# Fitting a nanobody to a charged helical surface

A surface rich in charged and polar side chains poses a chemical problem: each group that a binder covers gives up contact with water and needs something in return. The site considered here, on a CsbD-like protein from Halanaerobium, is mostly helical and mixes aspartates, lysines, serines and glutamines with a few hydrophobic residues.

The target sequence, possibly one domain of the protein: MDKQQLKSDWDDLKDSVQQKWDELTDQDFSEIKGDKDKLISHIQDKYQQSKEKATQEVNKWLAKFDK

The starting nanobody (VHH): DVQLVESGGGLVQAGGSLRVSCAASGRTRLIIGMGWFRQAPGKEREFVAAISLIDDTTYYADSVKGRFTISRDSAKNTVYLQMNSLKPEDTAVYYCAASNASDDDDYDRPSRYKYWGQGTQVTVSS

Backbone model:
Amino acid sequence: MDKQQLKSDWDDLKDSVQQKWDELTDQDFSEIKGDKDKLISHIQDKYQQSKEKATQEVNKWLAKFDK
Amino acid sequence: DVQLVESGGGLVQAGGSLRVSCAASGRTRLIIGMGWFRQAPGKEREFVAAISLIDDTTYYADSVKGRFTISRDSAKNTVYLQMNSLKPEDTAVYYCAASNASDDDDYDRPSRYKYWGQGTQVTVSS
Repeated sequence: MDKQQLKSDWDDLKDSVQQKWDELTDQDFSEIKGDKDKLISHIQDKYQQSKEKATQEVNKWLAKFDK
Repeated sequence: DVQLVESGGGLVQAGGSLRVSCAASGRTRLIIGMGWFRQAPGKEREFVAAISLIDDTTYYADSVKGRFTISRDSAKNTVYLQMNSLKPEDTAVYYCAASNASDDDDYDRPSRYKYWGQGTQVTVSS
């Protein structure tokens, strides 16, 4: 899934996002608005992860939709 | 949005076979798993079978293992449940379900599945 698809599908991905990252609140979801860089930043903050690790996890999750 | 439509339900004698189908339409790119659940009158909805659309890994409830086979046709966005050696206890409404959640151990929980079909009745007579 590329950045454009992530933005267009964001509202339908809420359950997938919050199941994968259960520390992300409804407010986090509303602030991210399908922006990949914001998703990475919110994961970094909630999970105290490096940008590199958060990016790798987001990319792995996005790849699941390229079946 | 994703829509799921089941077909192939009906009446069959015990020991017989039946194949039910689920056609997915709409934004099917969001679906990474599909499954079948069933509900008999007065009972809770129970897991039957699931398939990963990522790697085709299949999962079965113990009560149907060896008798039921889940498969898919990616060209038609269709999932099948082949039901052999049917018993009266298999009588239920069969629901197709689809998930956009990650591959973990919760494939047998209804809360895993975002999209649901309307159901198809399967009746197994003695």

Binding is never measured here; every structure and outcome is a computed prediction. Numbering is sequential along each chain, and residues belong to the binder unless assigned to the target. Each design is made from, and compared with, the best so far, called the incumbent.

## 1. p.Arg27Leu

In CDR1, p.Arg27Leu is predicted to be deleterious. Arg27 forms salt bridges with target Asp9 and Asp12, whereas the leucine variant cannot be placed reliably. Removing a positive partner from these carboxylates is the likely cost.

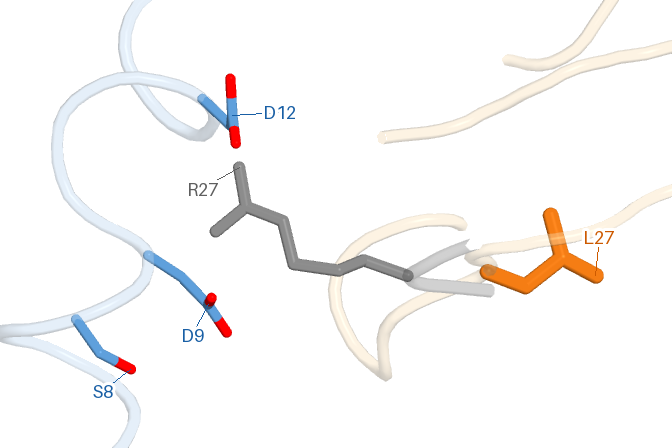
p.Arg27Leu overlaid on the earlier pose near target Ser8, Asp9 and Asp12, with the old side chain gray, the new one orange and target residues blue. The close-ups each come from a single predicted structure, whose polar contacts are dashed; the discussion ignores those that don't recur across predictions.

## 2. p.Leu30Lys

The substitution p.Leu30Lys is predicted to be strongly deleterious. Leu30 of CDR1 rests against target Asp9, Asp12 and Leu13; with lysine, no dependable complex emerges. Despite the nearby acids, this position seems to need nonpolar packing more than charge.

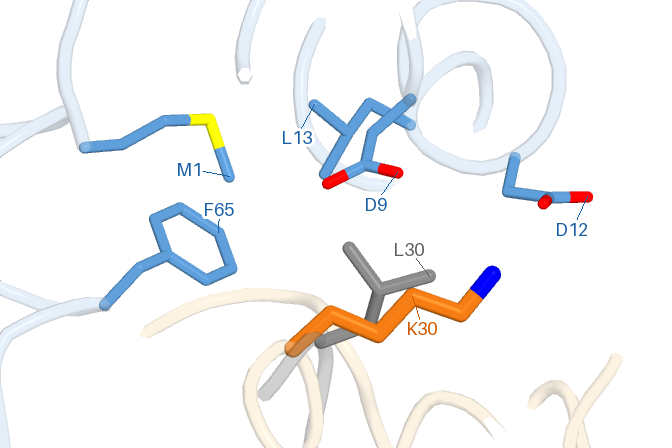
p.Leu30Lys overlaid on the earlier pose near target Asp9, Asp12, Leu13 and Phe65.

## 3. p.Asn100Leu

In CDR3, p.Asn100Leu is predicted to be strongly deleterious. The Asn100 side chain hydrogen-bonds to the backbone of target Asp12, and its own backbone bonds to target Ser16. Leucine is similar in size but lacks the amide, which may explain why the variant's placement is uncertain.

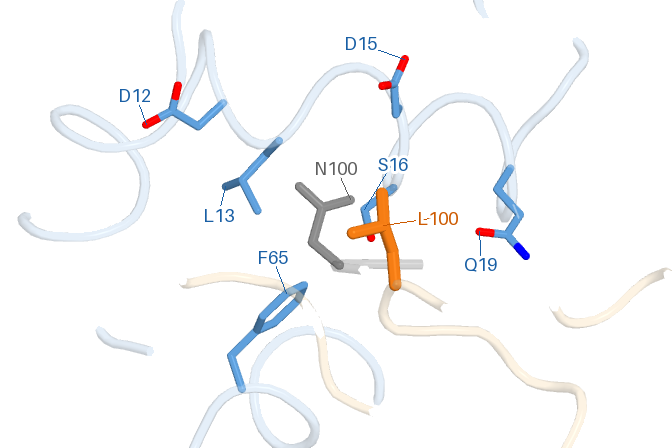
p.Asn100Leu with target Asp12, Asp15 and Ser16.

## 4. p.Leu30Ile/p.Ala101Leu

Together, p.Leu30Ile/p.Ala101Leu are predicted to be strongly beneficial, and this design replaces the start as incumbent. Ile30 keeps leucine's packing partners. In CDR3, Ala101 only grazes target Ser16 and Gln19, while Leu101 lies against target Asp15 and Gln19.

Arg27 also gains a hydrogen bond to target Ser8 and packing against target Asp9 and Asp12, although Arg112 loses its bond to target Gln19 and Lys114 leaves target Asp12. Fuller coverage of the helix plausibly helps, but neither substitution can be credited alone.

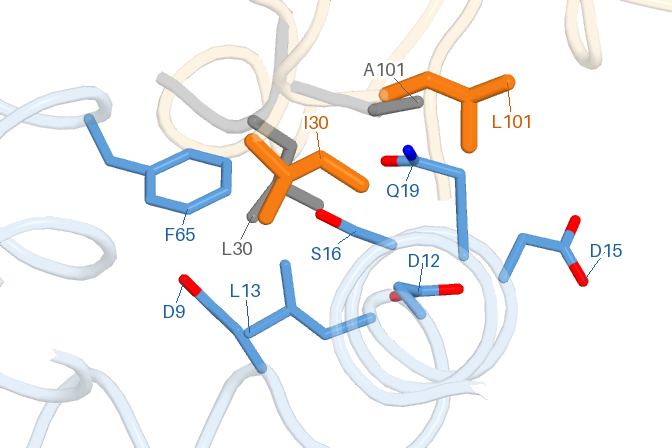
p.Leu30Ile/p.Ala101Leu with target Asp9, Asp12, Leu13, Asp15 and Gln19.

## 5. p.Lys114Gln

The CDR3 substitution p.Lys114Gln is predicted to be beneficial and is carried forward. A salt bridge with target Asp15 gives way to packing against the same residue, and the Ser102 backbone loses a hydrogen bond to target Gln19. Exposed salt bridges often contribute little, but these contacts do not explain the gain.

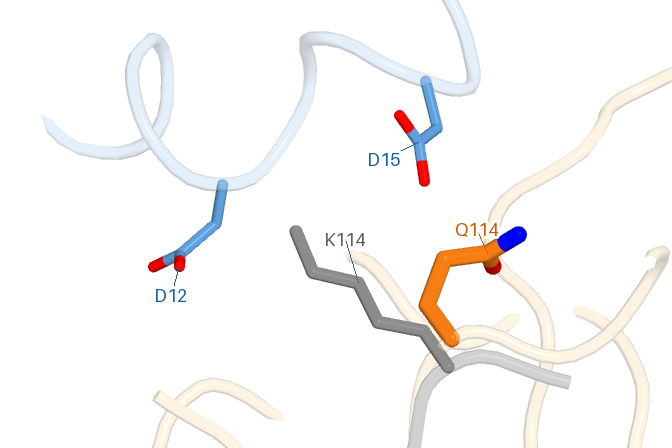
p.Lys114Gln with target Asp12 and Asp15.

## 6. p.Ser102Thr

Adding a methyl group in CDR3 through p.Ser102Thr is predicted to be beneficial, giving a new incumbent. Ser102 touches target Lys64 and makes a backbone hydrogen bond to it. Thr102 gives up that bond but nestles against target Trp61, Lys64 and Phe65, while Tyr115 gains a hydrogen bond to target Asp12. The methyl probably suits the aromatic patch.

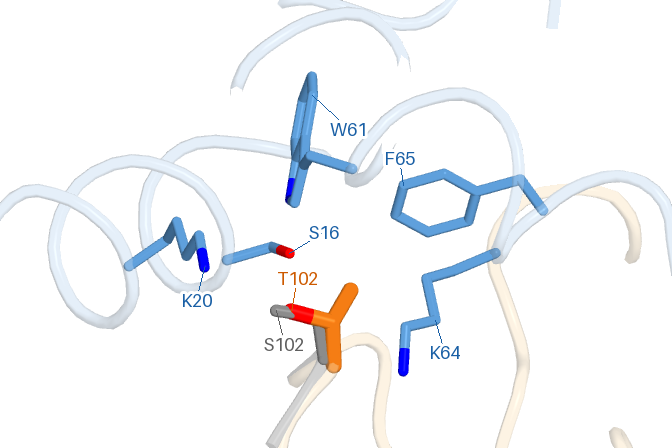
p.Ser102Thr with target Trp61, Lys64 and Phe65.

## 7. p.Asp103Gly

Next along CDR3, p.Asp103Gly is predicted to be neutral, so the incumbent stays. Asp103 hydrogen-bonds to target Gln19 and leans against it, whereas glycine hardly reaches it. That interaction appears dispensable, perhaps because water serves the glutamine equally well.

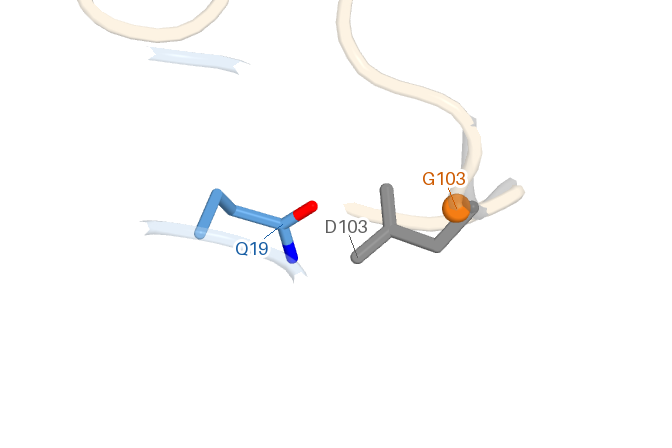
p.Asp103Gly with target Gln19.

## 8. p.Thr102Trp

The design carrying p.Thr102Trp is predicted to be strongly deleterious. Tryptophan loses threonine's packing with target Trp61 and Phe65 and merely brushes target Lys64. Ile32 picks up target Lys64, but Asn100, Asp103 and Gln114 all lose interactions. The indole seems too large to fit without displacing CDR3.

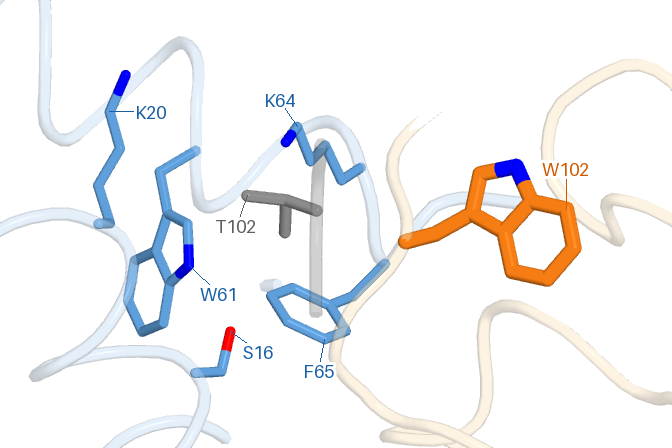
p.Thr102Trp with target Lys20, Trp61, Lys64 and Phe65.

## 9. p.Ile31Val/p.Ile32Leu

The CDR1 pair p.Ile31Val/p.Ile32Leu is predicted to be beneficial, and both substitutions enter the incumbent. Val31 preserves the backbone hydrogen bond to target Lys67. Residue 32 keeps target Phe65 and shifts its other packing from target Lys67 to Lys64. Leucine's shape may suit this helix better, though valine's contribution cannot be separated.

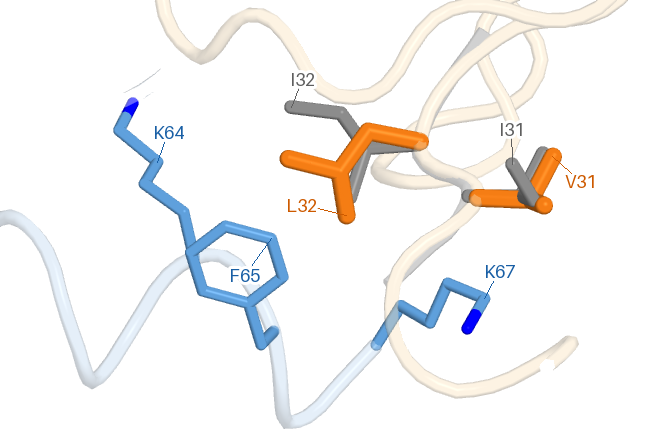
p.Ile31Val/p.Ile32Leu with target Lys64, Phe65 and Lys67.

## 10. p.Thr28Tyr/p.Thr102Asn

The effect of p.Thr28Tyr/p.Thr102Asn is predicted to be strongly deleterious. In CDR1, residue 28 loses its backbone hydrogen bond to target Lys67 and scarcely meets it. Asn102 gains backbone bonds to target Gln19 and Lys64 but abandons target Phe65, and Leu101 leaves target Ser16. Either substitution could be responsible; the new hydrogen bonds evidently do not compensate.

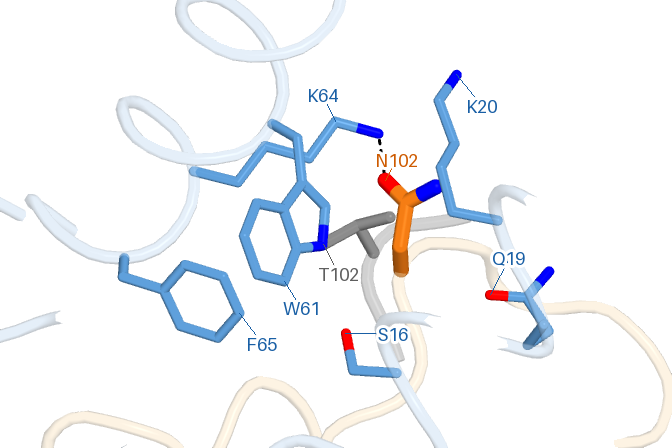
p.Thr102Asn with target Gln19, Trp61, Lys64 and Phe65.

## 11. p.Thr102Phe

On its own, p.Thr102Phe is predicted to be strongly deleterious. Where threonine meets the aromatic patch, phenylalanine holds no lasting contact. Arg27 also loses packing with target Asp12, and Asp103 its bond to target Gln19. As with tryptophan, there is probably no room for a ring.

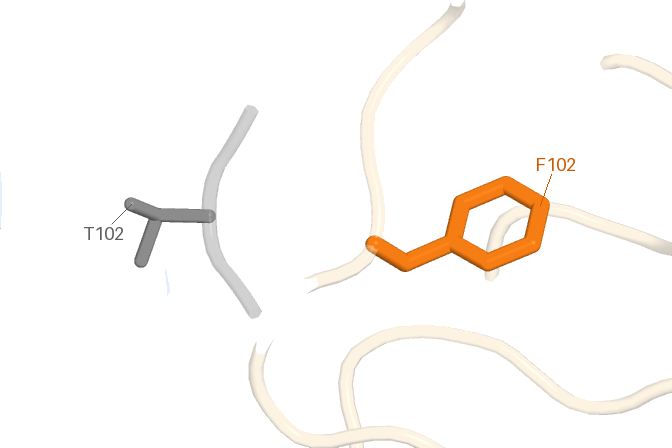
p.Thr102Phe with the old binder overlaid on the new pose and no target residue near enough to draw.

## 12. p.Ile30Leu/p.Leu101Tyr

The combination p.Ile30Leu/p.Leu101Tyr is predicted to be deleterious. Both positions keep their partners: target Asp9, Asp12, Leu13 and Phe65 for residue 30, and target Asp15, Ser16 and Gln19 for residue 101. Leu32 gains target Lys67, but Arg27 loses its bond to target Ser8 and packing with target Asp9, and framework Asp1 loses a backbone bond to target Asp12. The cost may therefore be indirect.

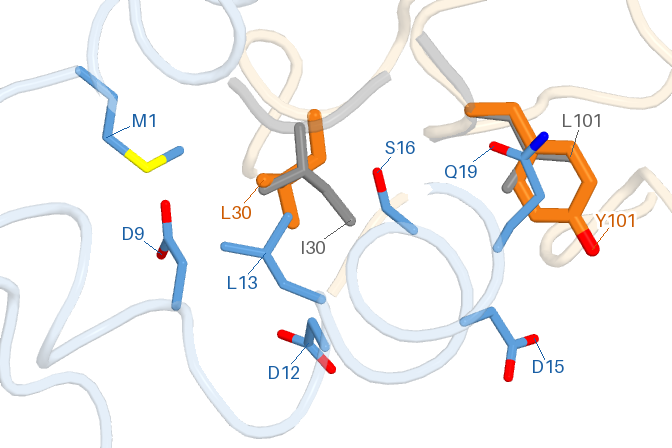
p.Ile30Leu/p.Leu101Tyr with target Asp9, Asp12, Leu13, Asp15, Ser16 and Gln19.

## 13. p.Leu32Ala/p.Thr102Leu

Jointly, p.Leu32Ala/p.Thr102Leu are predicted to be strongly deleterious. Leu32 and Thr102 both cover target Lys64 and Phe65, and the variant has no trustworthy binding arrangement. Shrinking one side chain while enlarging the other may spoil the fit to this shared patch.

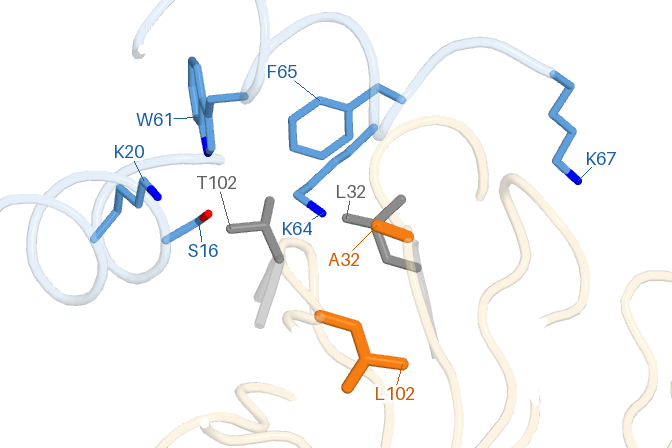
p.Leu32Ala/p.Thr102Leu with target Trp61, Lys64, Phe65 and Lys67.

## 14. p.Arg29Lys/p.Leu101Ile

The pair p.Arg29Lys/p.Leu101Ile is predicted to be strongly deleterious. Arg29 of CDR1 forms a salt bridge with target Asp9 and lies along target Met1 and Gln5; lysine retains only the backbone bond to target Lys67. Ile101 loses target Ser16, and Arg27 loses packing and its bond to target Ser8, although Leu32 gains target Lys67. Conserving charge and hydrophobicity is apparently insufficient when shapes change.

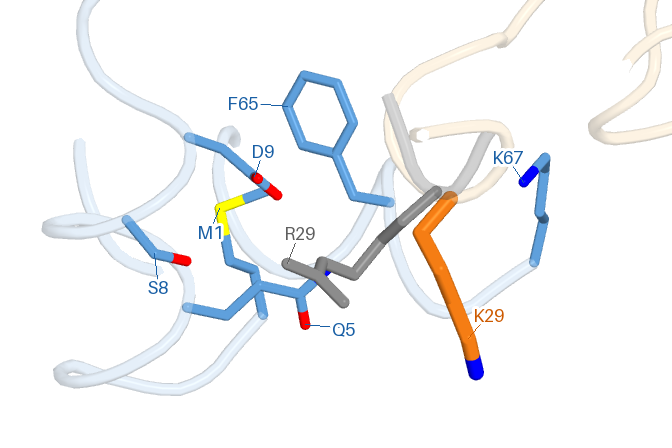
p.Arg29Lys with target Met1, Gln5, Asp9 and Lys67.

## 15. p.Asp103Tyr

The substitution p.Asp103Tyr is predicted to be strongly deleterious. Tyrosine loses the bond to target Gln19 without finding a stable partner, and Thr102 comes away from target Trp61 and Phe65. Since glycine is tolerated here, disturbance of the neighbor is a likelier cause than the missing bond.

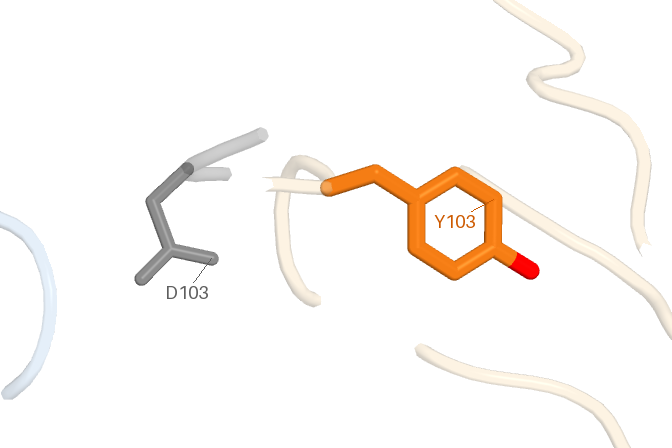
p.Asp103Tyr with the old binder overlaid on the new pose and no target residue within drawing range.

## 16. p.Ile54Phe/p.Asp103Val

Spanning CDR2 and CDR3, p.Ile54Phe/p.Asp103Val is predicted to be strongly deleterious. Phe54 touches target Lys64 as isoleucine does, while Val103 loses target Gln19 and has no persistent contact. Thr102 gains a backbone bond to target Gln19 but leaves target Trp61 and Lys64, and Asp1 loses its bond to target Asp12. Thr102 again seems displaced, though either substitution may contribute.

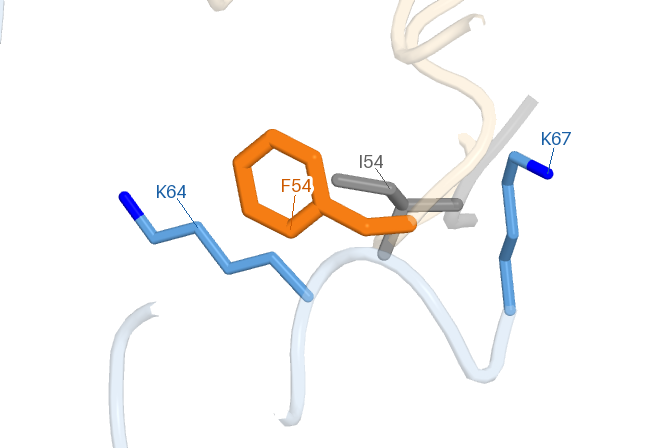
p.Ile54Phe with target Lys64 and Lys67.

## 17. p.Thr102Ala/p.Asp103Gly

Trimming adjacent side chains with p.Thr102Ala/p.Asp103Gly is predicted to be deleterious. Ala102 keeps target Lys64, adding a backbone bond, but misses target Trp61 and Phe65. Gly103 only skims target Gln19, and Leu32 gains target Lys67. Because glycine alone is neutral in an earlier incumbent, losing threonine's packing is the more probable cause.

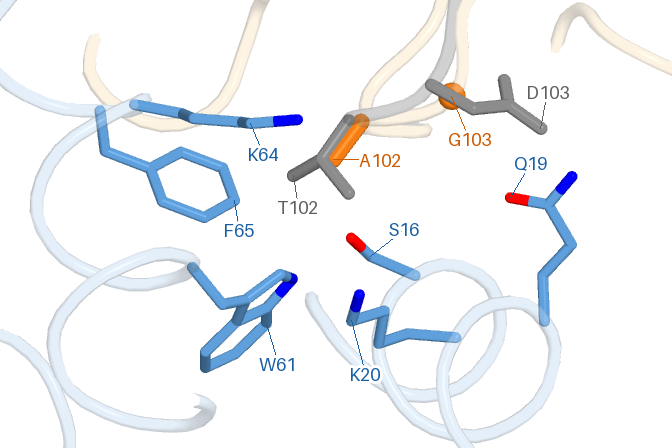
p.Thr102Ala/p.Asp103Gly with target Gln19, Trp61, Lys64 and Phe65.

## What this target wants from a binder

The best overall is design 9, carrying p.Leu30Ile/p.Ile31Val/p.Ile32Leu/p.Ala101Leu/p.Ser102Thr/p.Lys114Gln. Relative to the start, this set is predicted to be strongly beneficial, and the interface is modelled with confidence.

Its sequence: DVQLVESGGGLVQAGGSLRVSCAASGRTRIVLGMGWFRQAPGKEREFVAAISLIDDTTYYADSVKGRFTISRDSAKNTVYLQMNSLKPEDTAVYYCAASNLTDDDDYDRPSRYQYWGQGTQVTVSS

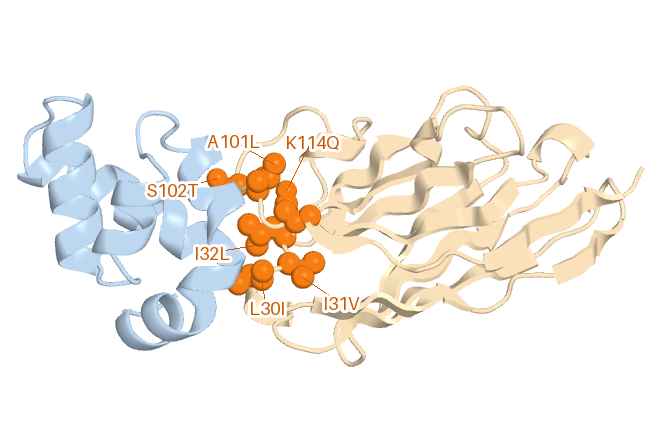
The whole final complex, with the target pale blue, the binder pale orange and side chains that differ from the start as orange spheres.

Along the target's acidic helix, the predictions favor Arg27 and Arg29 against target Asp9, with Arg27 also pairing with target Asp12, and the Asn100 amide bonding to the target backbone. Beside these, they favor aliphatic packing from Ile30 and Leu101, and neutral Gln114 over lysine at target Asp15.

Near the target's C terminus, they favor small, branched Thr102 against target Trp61 and Phe65, supported by Leu32 on target Lys64 and Phe65. The CDR1 backbone holds target Lys67, while Leu53 and Ile54 cover target Lys67 and Lys64, respectively.

The predictions argue against leucine at binder positions 27 and 100, lysine at 30, aromatic rings at 102, and bulk at 103 that unsettles Thr102. Even on this charged surface, they favor a close fit of modest side chains over simply adding charge or size.